User: The target is a bacterial GNAT family N-acetyltransferase.

Target sequence: MRPPEVLETDRLRLRVPTLEDAPEIFLQYAQDPEVTKYLTWRPHQSIETALEFTRHQTEEWQNQEGAVFPWVITLKDDDCLLGMIRLHLEGHRADLGYVLARRHWNRGFATEAVRLLVDWSLAQTDIFRVWAVCDAENAASARVLEKAGMTREGLLRRWLVLPNLGDAPRDHWCYAKVKVGSLLVAEGLDRVEPGSTVGGIDPEDRADQAGEPE

Starting minibinder sequence: MTVEEALEYAKKKGNKQLEGLFKFYVEQKKKTKDPKEFYRKYRRSLLEIARVFGPEEAEIVKELLKN

Reply: Every structure and binding outcome discussed here comes from computation rather than experiment.

User: Do the binder edits G20E/F24H make the association with the target less stable?

Reply: Yes, it is predicted to be far less stable. Originally, binder Gly20 grazes target Ile47 and Glu48, while binder Phe24 rests against target Pro23 and Leu51. The variant cannot be placed reliably, so its contacts are unknown. Glutamate may crowd a tight spot beside an acidic residue, and histidine offers less hydrophobic surface than phenylalanine. The starting sequence remains the working design.

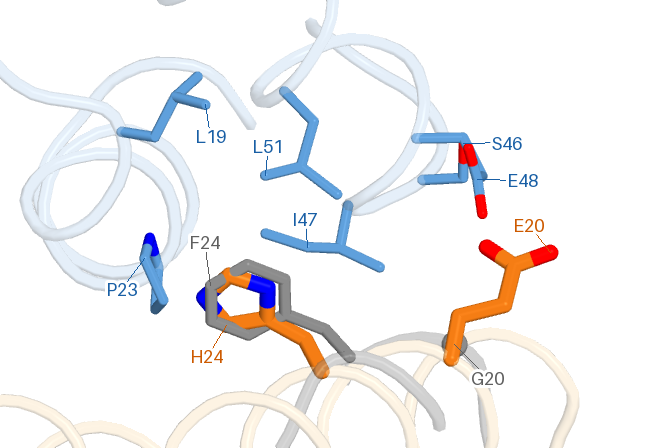
F24H and G20E near target Pro23, Ile47, Glu48 and Leu51, with old side chains gray, new ones orange and target residues blue. Only one of the repeated predictions is pictured each time, with dashes for its possible hydrogen bonds; only those that persist from model to model count as bonds in the text.

User: Does the binder bind the target better with Y42H/R44K/R51W?

Reply: No, much worse in the prediction, and the edits are dropped. In the working design, binder Tyr42 lies against target Glu20, and binder Arg44 forms a salt bridge with target Glu24, touches Cys80 and hydrogen-bonds to the Asp78 backbone. No dependable arrangement emerges for the variant. Removing binder Arg51 could ease repulsion from target Arg103, but any such benefit fails to rescue this combination.

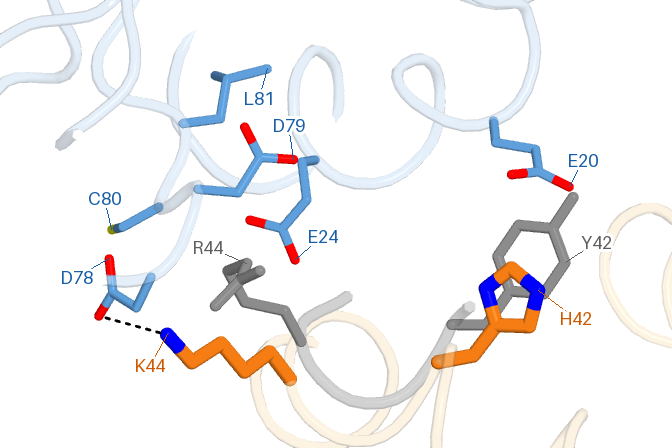
R44K and Y42H beside target Glu20, Glu24, Asp78 and Cys80.

User: Is F24T/S45N/R51V a gain or a loss for binding, in your view?

Reply: Seemingly a large loss, as modelled, so the working design stands. Binder Phe24 and Ser45 both meet target Pro23 beforehand, and binder Arg51 lies against target Arg103. Threonine may be too short to cover what the phenyl ring covers, although the variant's position is too uncertain to separate the three edits.

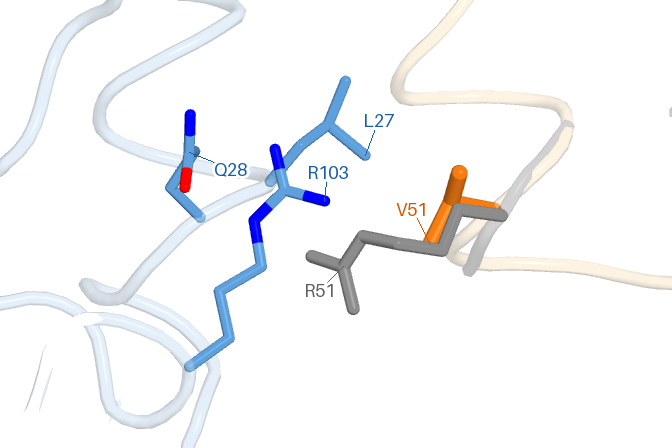
R51V, overlaid on the working design's pose, near target Leu27, Gln28 and Arg103.

User: Characterise the binding outcome of F24R/I49V/R51K.

Reply: Predicted binding is severely impaired, with no trustworthy placement of the binder. Arginine would bring a charge to target Pro23 and Leu51, where binder Phe24 supplies a nonpolar ring. Valine would shorten binder Ile49, which leans on target Leu27. Either could weaken hydrophobic packing, while R51K preserves the charge near target Arg103. None is kept.

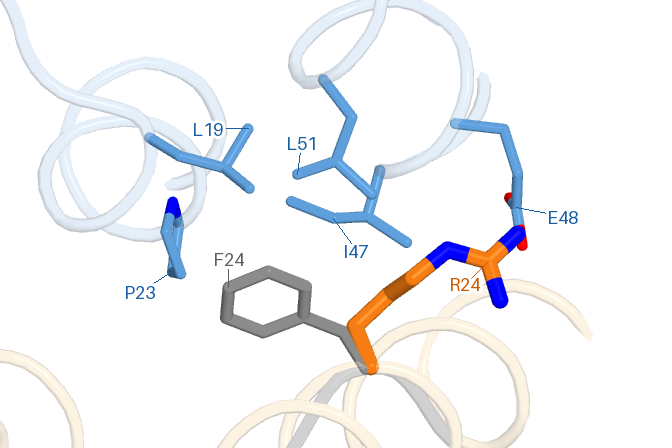
F24R, superimposed on the working design's pose, among target Leu19, Pro23, Ile47 and Leu51.

User: Does Y25F/R44K/V52S/F53N make the association less stable?

Reply: Yes, the computed association is much less stable, and the design is set aside. Binder Phe25 still meets target Pro23. Binder Lys44 keeps the hydrogen bond to the target's Asp78 backbone but loses arginine's contacts with Glu24 and Cys80. Binder Ser52 only skims target Leu27, and binder Asn53 gives up a faint contact there. The lost salt bridge and thinner hydrophobic cover may both contribute.

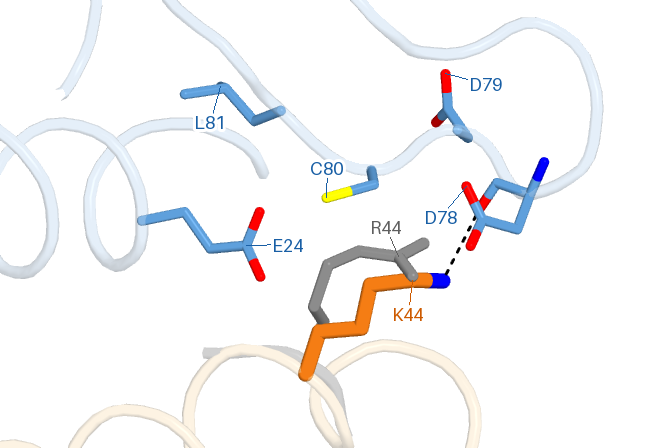
R44K alongside target Glu24, Asp78 and Cys80.

User: Does the binder bind better with F24H/Q28E?

Reply: No, it is expected to bind worse, so neither edit stays. Binder His24 retains phenylalanine's contact with target Leu51 but loses the one with Pro23. Binder position 28 makes no lasting target contact as glutamine or glutamate. The smaller, more polar ring is a plausible cause, though an effect of the added charge cannot be excluded.

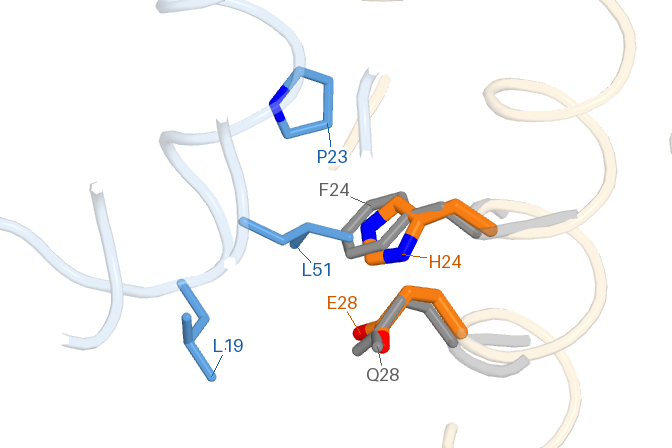
F24H and Q28E with target Leu19, Pro23 and Leu51.

User: Would you call N15D/F24Y/S45A a gain or a loss for binding?

Reply: Seemingly a loss, going by the prediction. Binder Tyr24 covers target Pro23 and Leu51 as phenylalanine does, and binder position 15 stays out of the interface. However, binder Ala45 only brushes target Pro23, where serine sits snugly, and binder Tyr42 loses its contact with target Glu20. Looser packing along the binder's third helix may be responsible. The working design is unchanged.

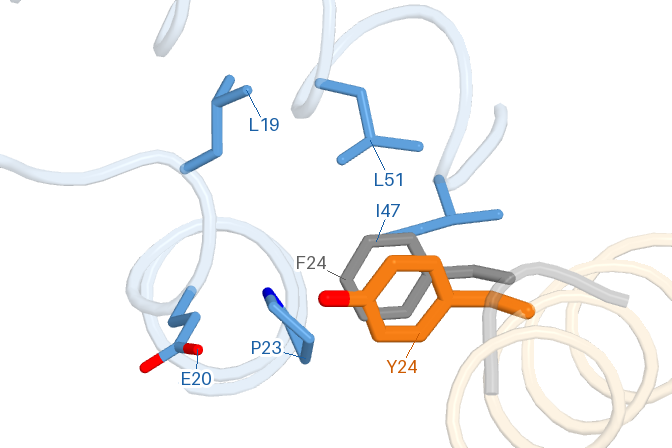
F24Y near target Glu20, Pro23, Ile47 and Leu51.

User: Characterise the binding outcome of Q17K/T32A.

Reply: Predicted binding improves, and this becomes the working design. Binder Lys17 keeps glutamine's contact with target Phe26 and lies against Gln45 instead of hydrogen-bonding to its backbone. Binder loop position 32 has no steady contact either way. Elsewhere, binder Phe24 gains target Ile47, and binder Tyr42 gains target Pro23. Lysine's long aliphatic stem may suit this aromatic surface, but either edit could underlie the closer fit.

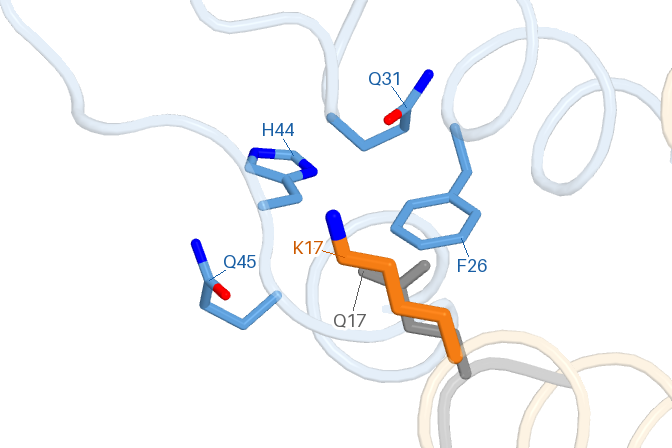
Q17K beside target Phe26, Gln31, His44 and Gln45.

User: Does K17E/F24H/I49V make the association less stable?

Reply: Yes, far less stable in the model, so the edits are discarded. Binder Glu17 still touches target Phe26 but trades Gln45 for a hydrogen bond to Gln31. Binder His24 holds target Pro23 and Leu51 while losing Ile47, and binder Val49 scarcely reaches target Leu27. The new hydrogen bond apparently cannot offset the reduced packing.

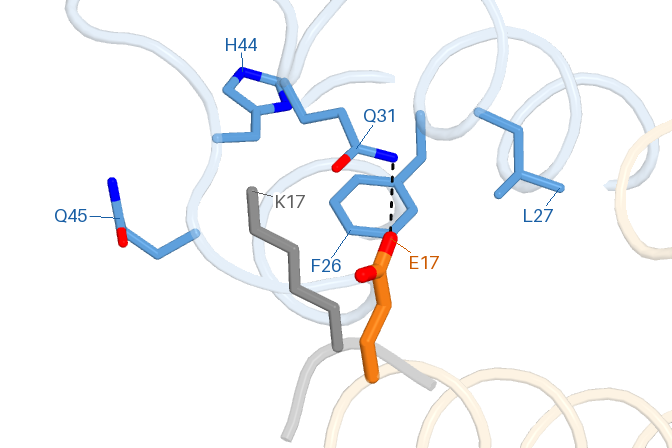
K17E among target Phe26, Leu27, Gln31 and Gln45.

User: Does the binder bind better with F22Y/F24Y/Y42W/E48D?

Reply: Yes, it is predicted to bind better, and all four edits enter the working design. Binder Tyr22 makes no regular contact, binder Tyr24 keeps target Pro23 and Leu51 but not Ile47, and binder Trp42 takes over tyrosine's place against target Glu20 and Pro23. Binder Asp48 still meets target Leu27, but forfeits the Gln28 contact and Arg103 salt bridge and sits near the like-charged Glu24. Binder Arg44 moves its salt bridge from target Glu24 to Asp78, while binder Lys41 and Ser45 lose some packing. Tryptophan's broader ring may help, but these contacts do not readily explain the gain.

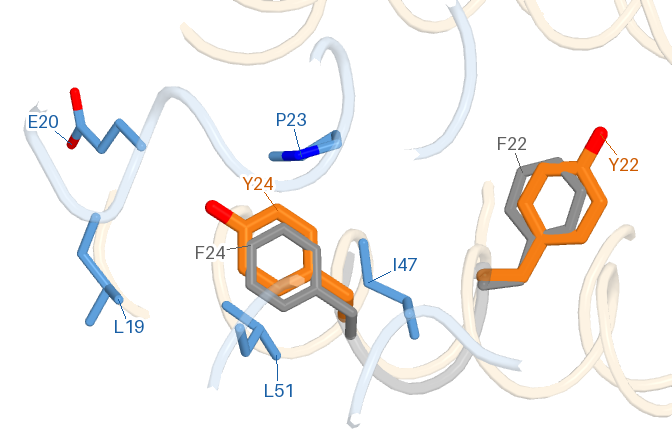
F24Y and F22Y with target Leu19, Pro23, Ile47 and Leu51.

User: Is N15D/S45V/A50G a gain or a loss for binding?

Reply: Seemingly a loss in computed binding, and it is not carried forward. Binder Val45 replaces serine's hydrogen bond to target Glu24 with packing against Pro23 and Glu24. Binder Arg44 switches its salt bridge from target Asp78 back to Glu24, and binder Arg51 gains a hydrogen bond to target Gln28. Binder positions 15 and 50 do not engage the target, though glycine's flexibility could destabilise the third helix.

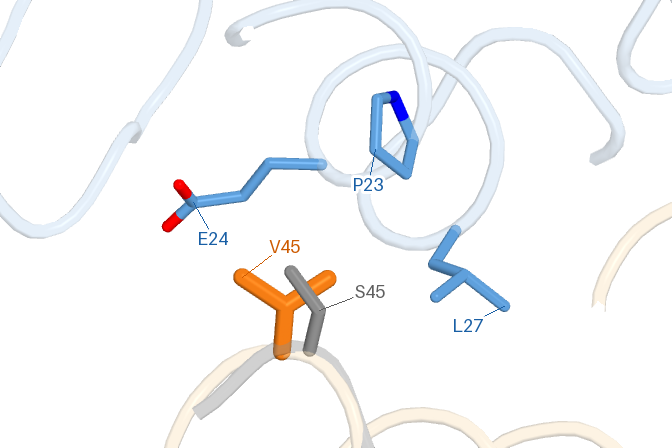
S45V beside target Pro23, Glu24 and Leu27.

User: Characterise the binding outcome of G20N/L21F/K41R/R44I.

Reply: Modelled binding is greatly impaired, and the variant has no reliable docking position. In the working design, which is retained, binder Leu21 nestles among target Phe26, Leu27 and Ile47, with binder Gly20 close by, so larger residues may not fit. Arginine preserves the charge that binder Lys41 offers target Glu20, but isoleucine cannot reproduce binder Arg44's polar links to target Asp78.

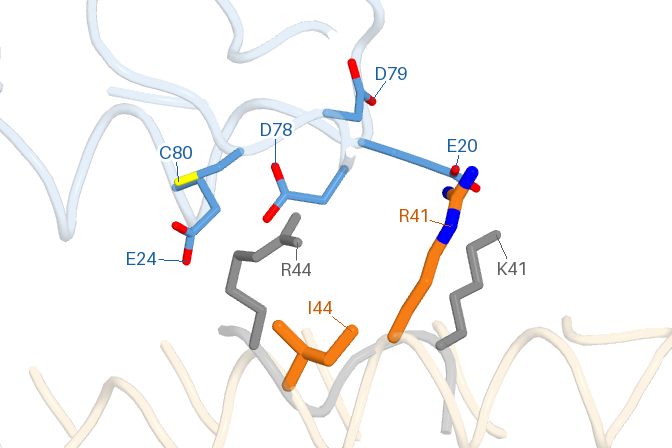
K41R and R44I, laid onto the working design's pose, near target Glu20, Glu24, Asp78 and Cys80.

User: Does P35A/S45V make the association less stable?

Reply: Yes, predicted stability falls sharply, and the pair is rejected. Binder Val45 again exchanges serine's hydrogen bond for packing against target Pro23 and Glu24. Binder position 35 has no consistent target contact before or after. Proline might help set the start of the third helix, but the contacts leave the size of this loss unexplained.

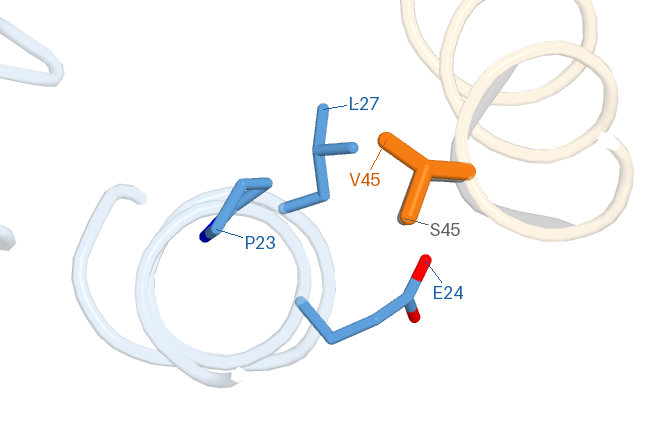
S45V facing target Pro23, Glu24 and Leu27.

User: Does the binder bind better with Y24K/R44N/S45R?

Reply: No, it is expected to bind far worse, and the working design stays. With no credible complex to inspect, only the old contacts offer clues. Lysine removes binder Tyr24's ring from target Pro23 and Leu51, and asparagine cannot form binder Arg44's salt bridge to target Asp78. Arginine may also be too bulky where binder Ser45 hydrogen-bonds to target Glu24.

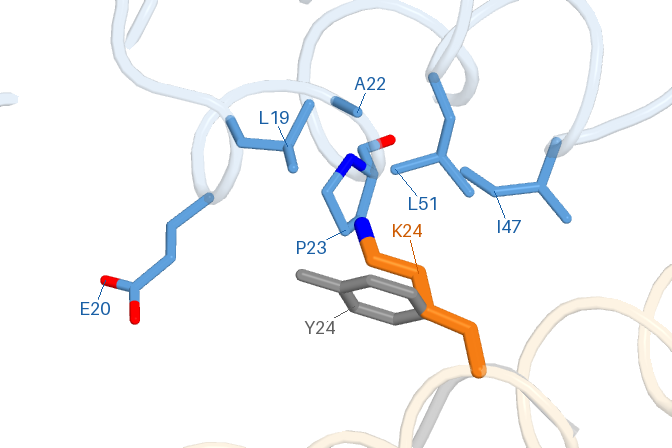
Y24K, overlaid on the working design's pose, near target Pro23, Ile47 and Leu51.

User: In your view, is Y25L/K33P/S45V a gain or a loss for binding?

Reply: Seemingly a gain, as predicted, making this the working design. Binder Val45 settles against target Pro23 and Glu24 in place of serine's hydrogen bond, binder Leu25 relinquishes tyrosine's contact with target Pro23, and binder position 33 remains outside the interface. Since S45V also appears in two losing designs, its companions seem to matter. Leucine may make room for valine, or proline may stiffen the loop, but neither effect is isolated.

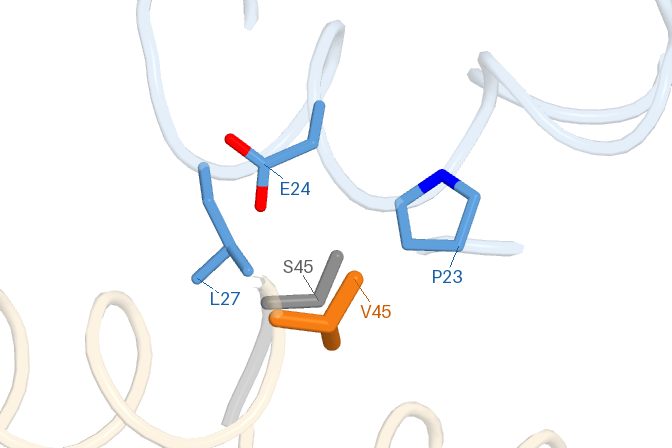
S45V with target Pro23, Glu24 and Leu27.

User: Characterise the binding outcome of I49K/F53I.

Reply: Computed binding is badly impaired, so both edits are dropped. Binder Ile49 presses against target Leu27 and binder Phe53 grazes it, whereas neither replacement holds a target contact. Binder Val52 also loses that leucine, and binder Arg51 stops packing against target Arg103. New contacts around target Glu20 and Pro23 do not compensate, suggesting that Leu27 needs its hydrophobic cover.

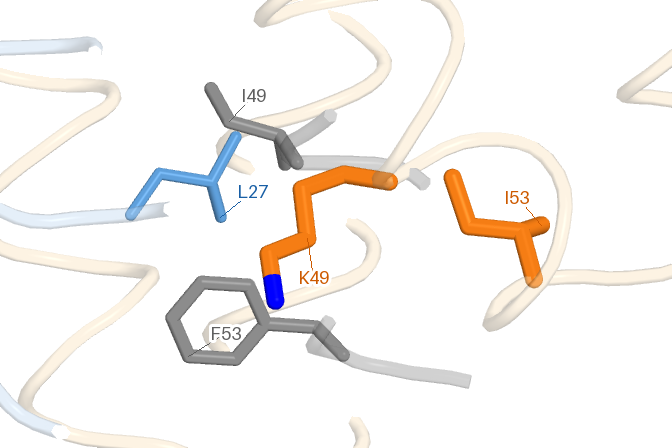
I49K and F53I near target Leu27.

User: Does N15D/Y24F/V45S/D48E make the association less stable?

Reply: Yes, the modelled association is much less stable, leaving the working design in place. Binder Phe24 matches tyrosine's contacts with target Pro23, Ile47 and Leu51, and binder Asp15 stays clear of the target. Binder Ser45 swaps valine's packing for hydrogen bonds to target Glu24. Binder Glu48 regains the salt bridge to target Arg103 but loses a hydrogen bond to Gln28, while binder Arg44 loses its bridge to target Asp78. Those losses may outweigh the restored charge pair, though no single edit can be blamed.

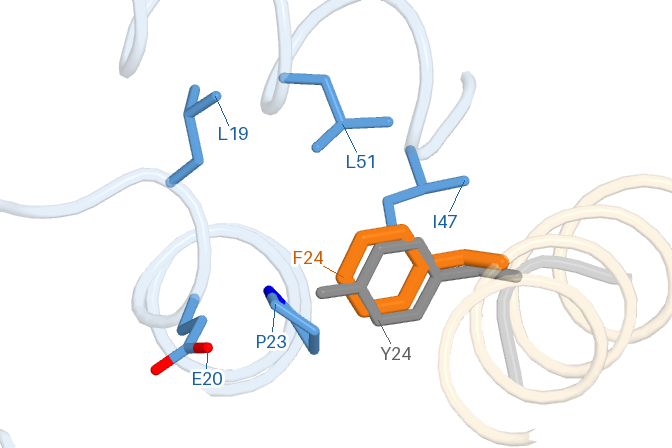
Y24F among target Leu19, Pro23, Ile47 and Leu51.

User: Which design is best overall?

Reply: The working design, carrying Q17K/F22Y/F24Y/Y25L/T32A/K33P/Y42W/S45V/E48D, is predicted to bind far better than the start, and its interface is modelled with confidence.

Final sequence: MTVEEALEYAKKKGNKKLEGLYKYLVEQKKKAPDPKEFYRKWRRVLLDIARVFGPEEAEIVKELLKN

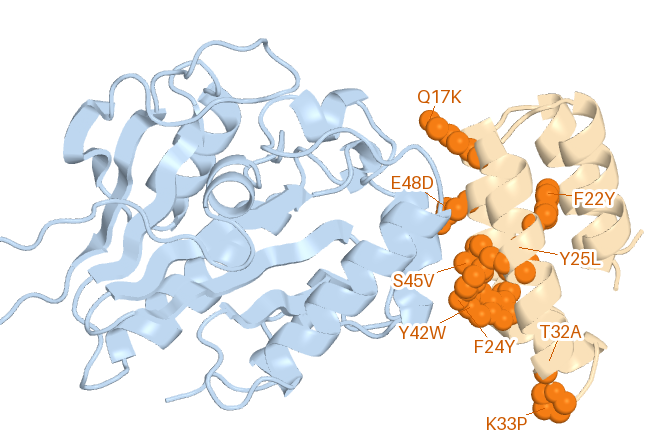
The whole final complex, with the target pale blue, the binder pale orange and side chains that differ from the start as orange spheres.

User: What does this target want from a binder?

Reply: The predictions favor a hydrophobic centre spread across two binder helices. On the second helix, Leu21 covers target Phe26, Leu27 and Ile47, while tyrosine or phenylalanine at binder position 24 covers target Pro23, Ile47 and Leu51. Binder Lys17 extends the packing to target Phe26 and Gln45. On the third helix, branched nonpolar Ile49 and Val52 shield target Leu27.

At the acidic edge, they favor positive side chains, with binder Lys41 pairing with target Glu20 and binder Arg44 reaching target Glu24, Asp78 and Cys80. A large aromatic residue at binder position 42 lies against target Glu20. Binder Val45 and Asp48 belong to the best combination, but neither is shown to help alone.

The predictions disfavor designs that put histidine, threonine or a charged residue at binder position 24, replace Arg44, enlarge Gly20, or make positions 49 and 52 smaller or polar. Because every design combines edits, these are trends, and an attractive salt bridge or hydrogen bond needs weighing against the packing that changes with it.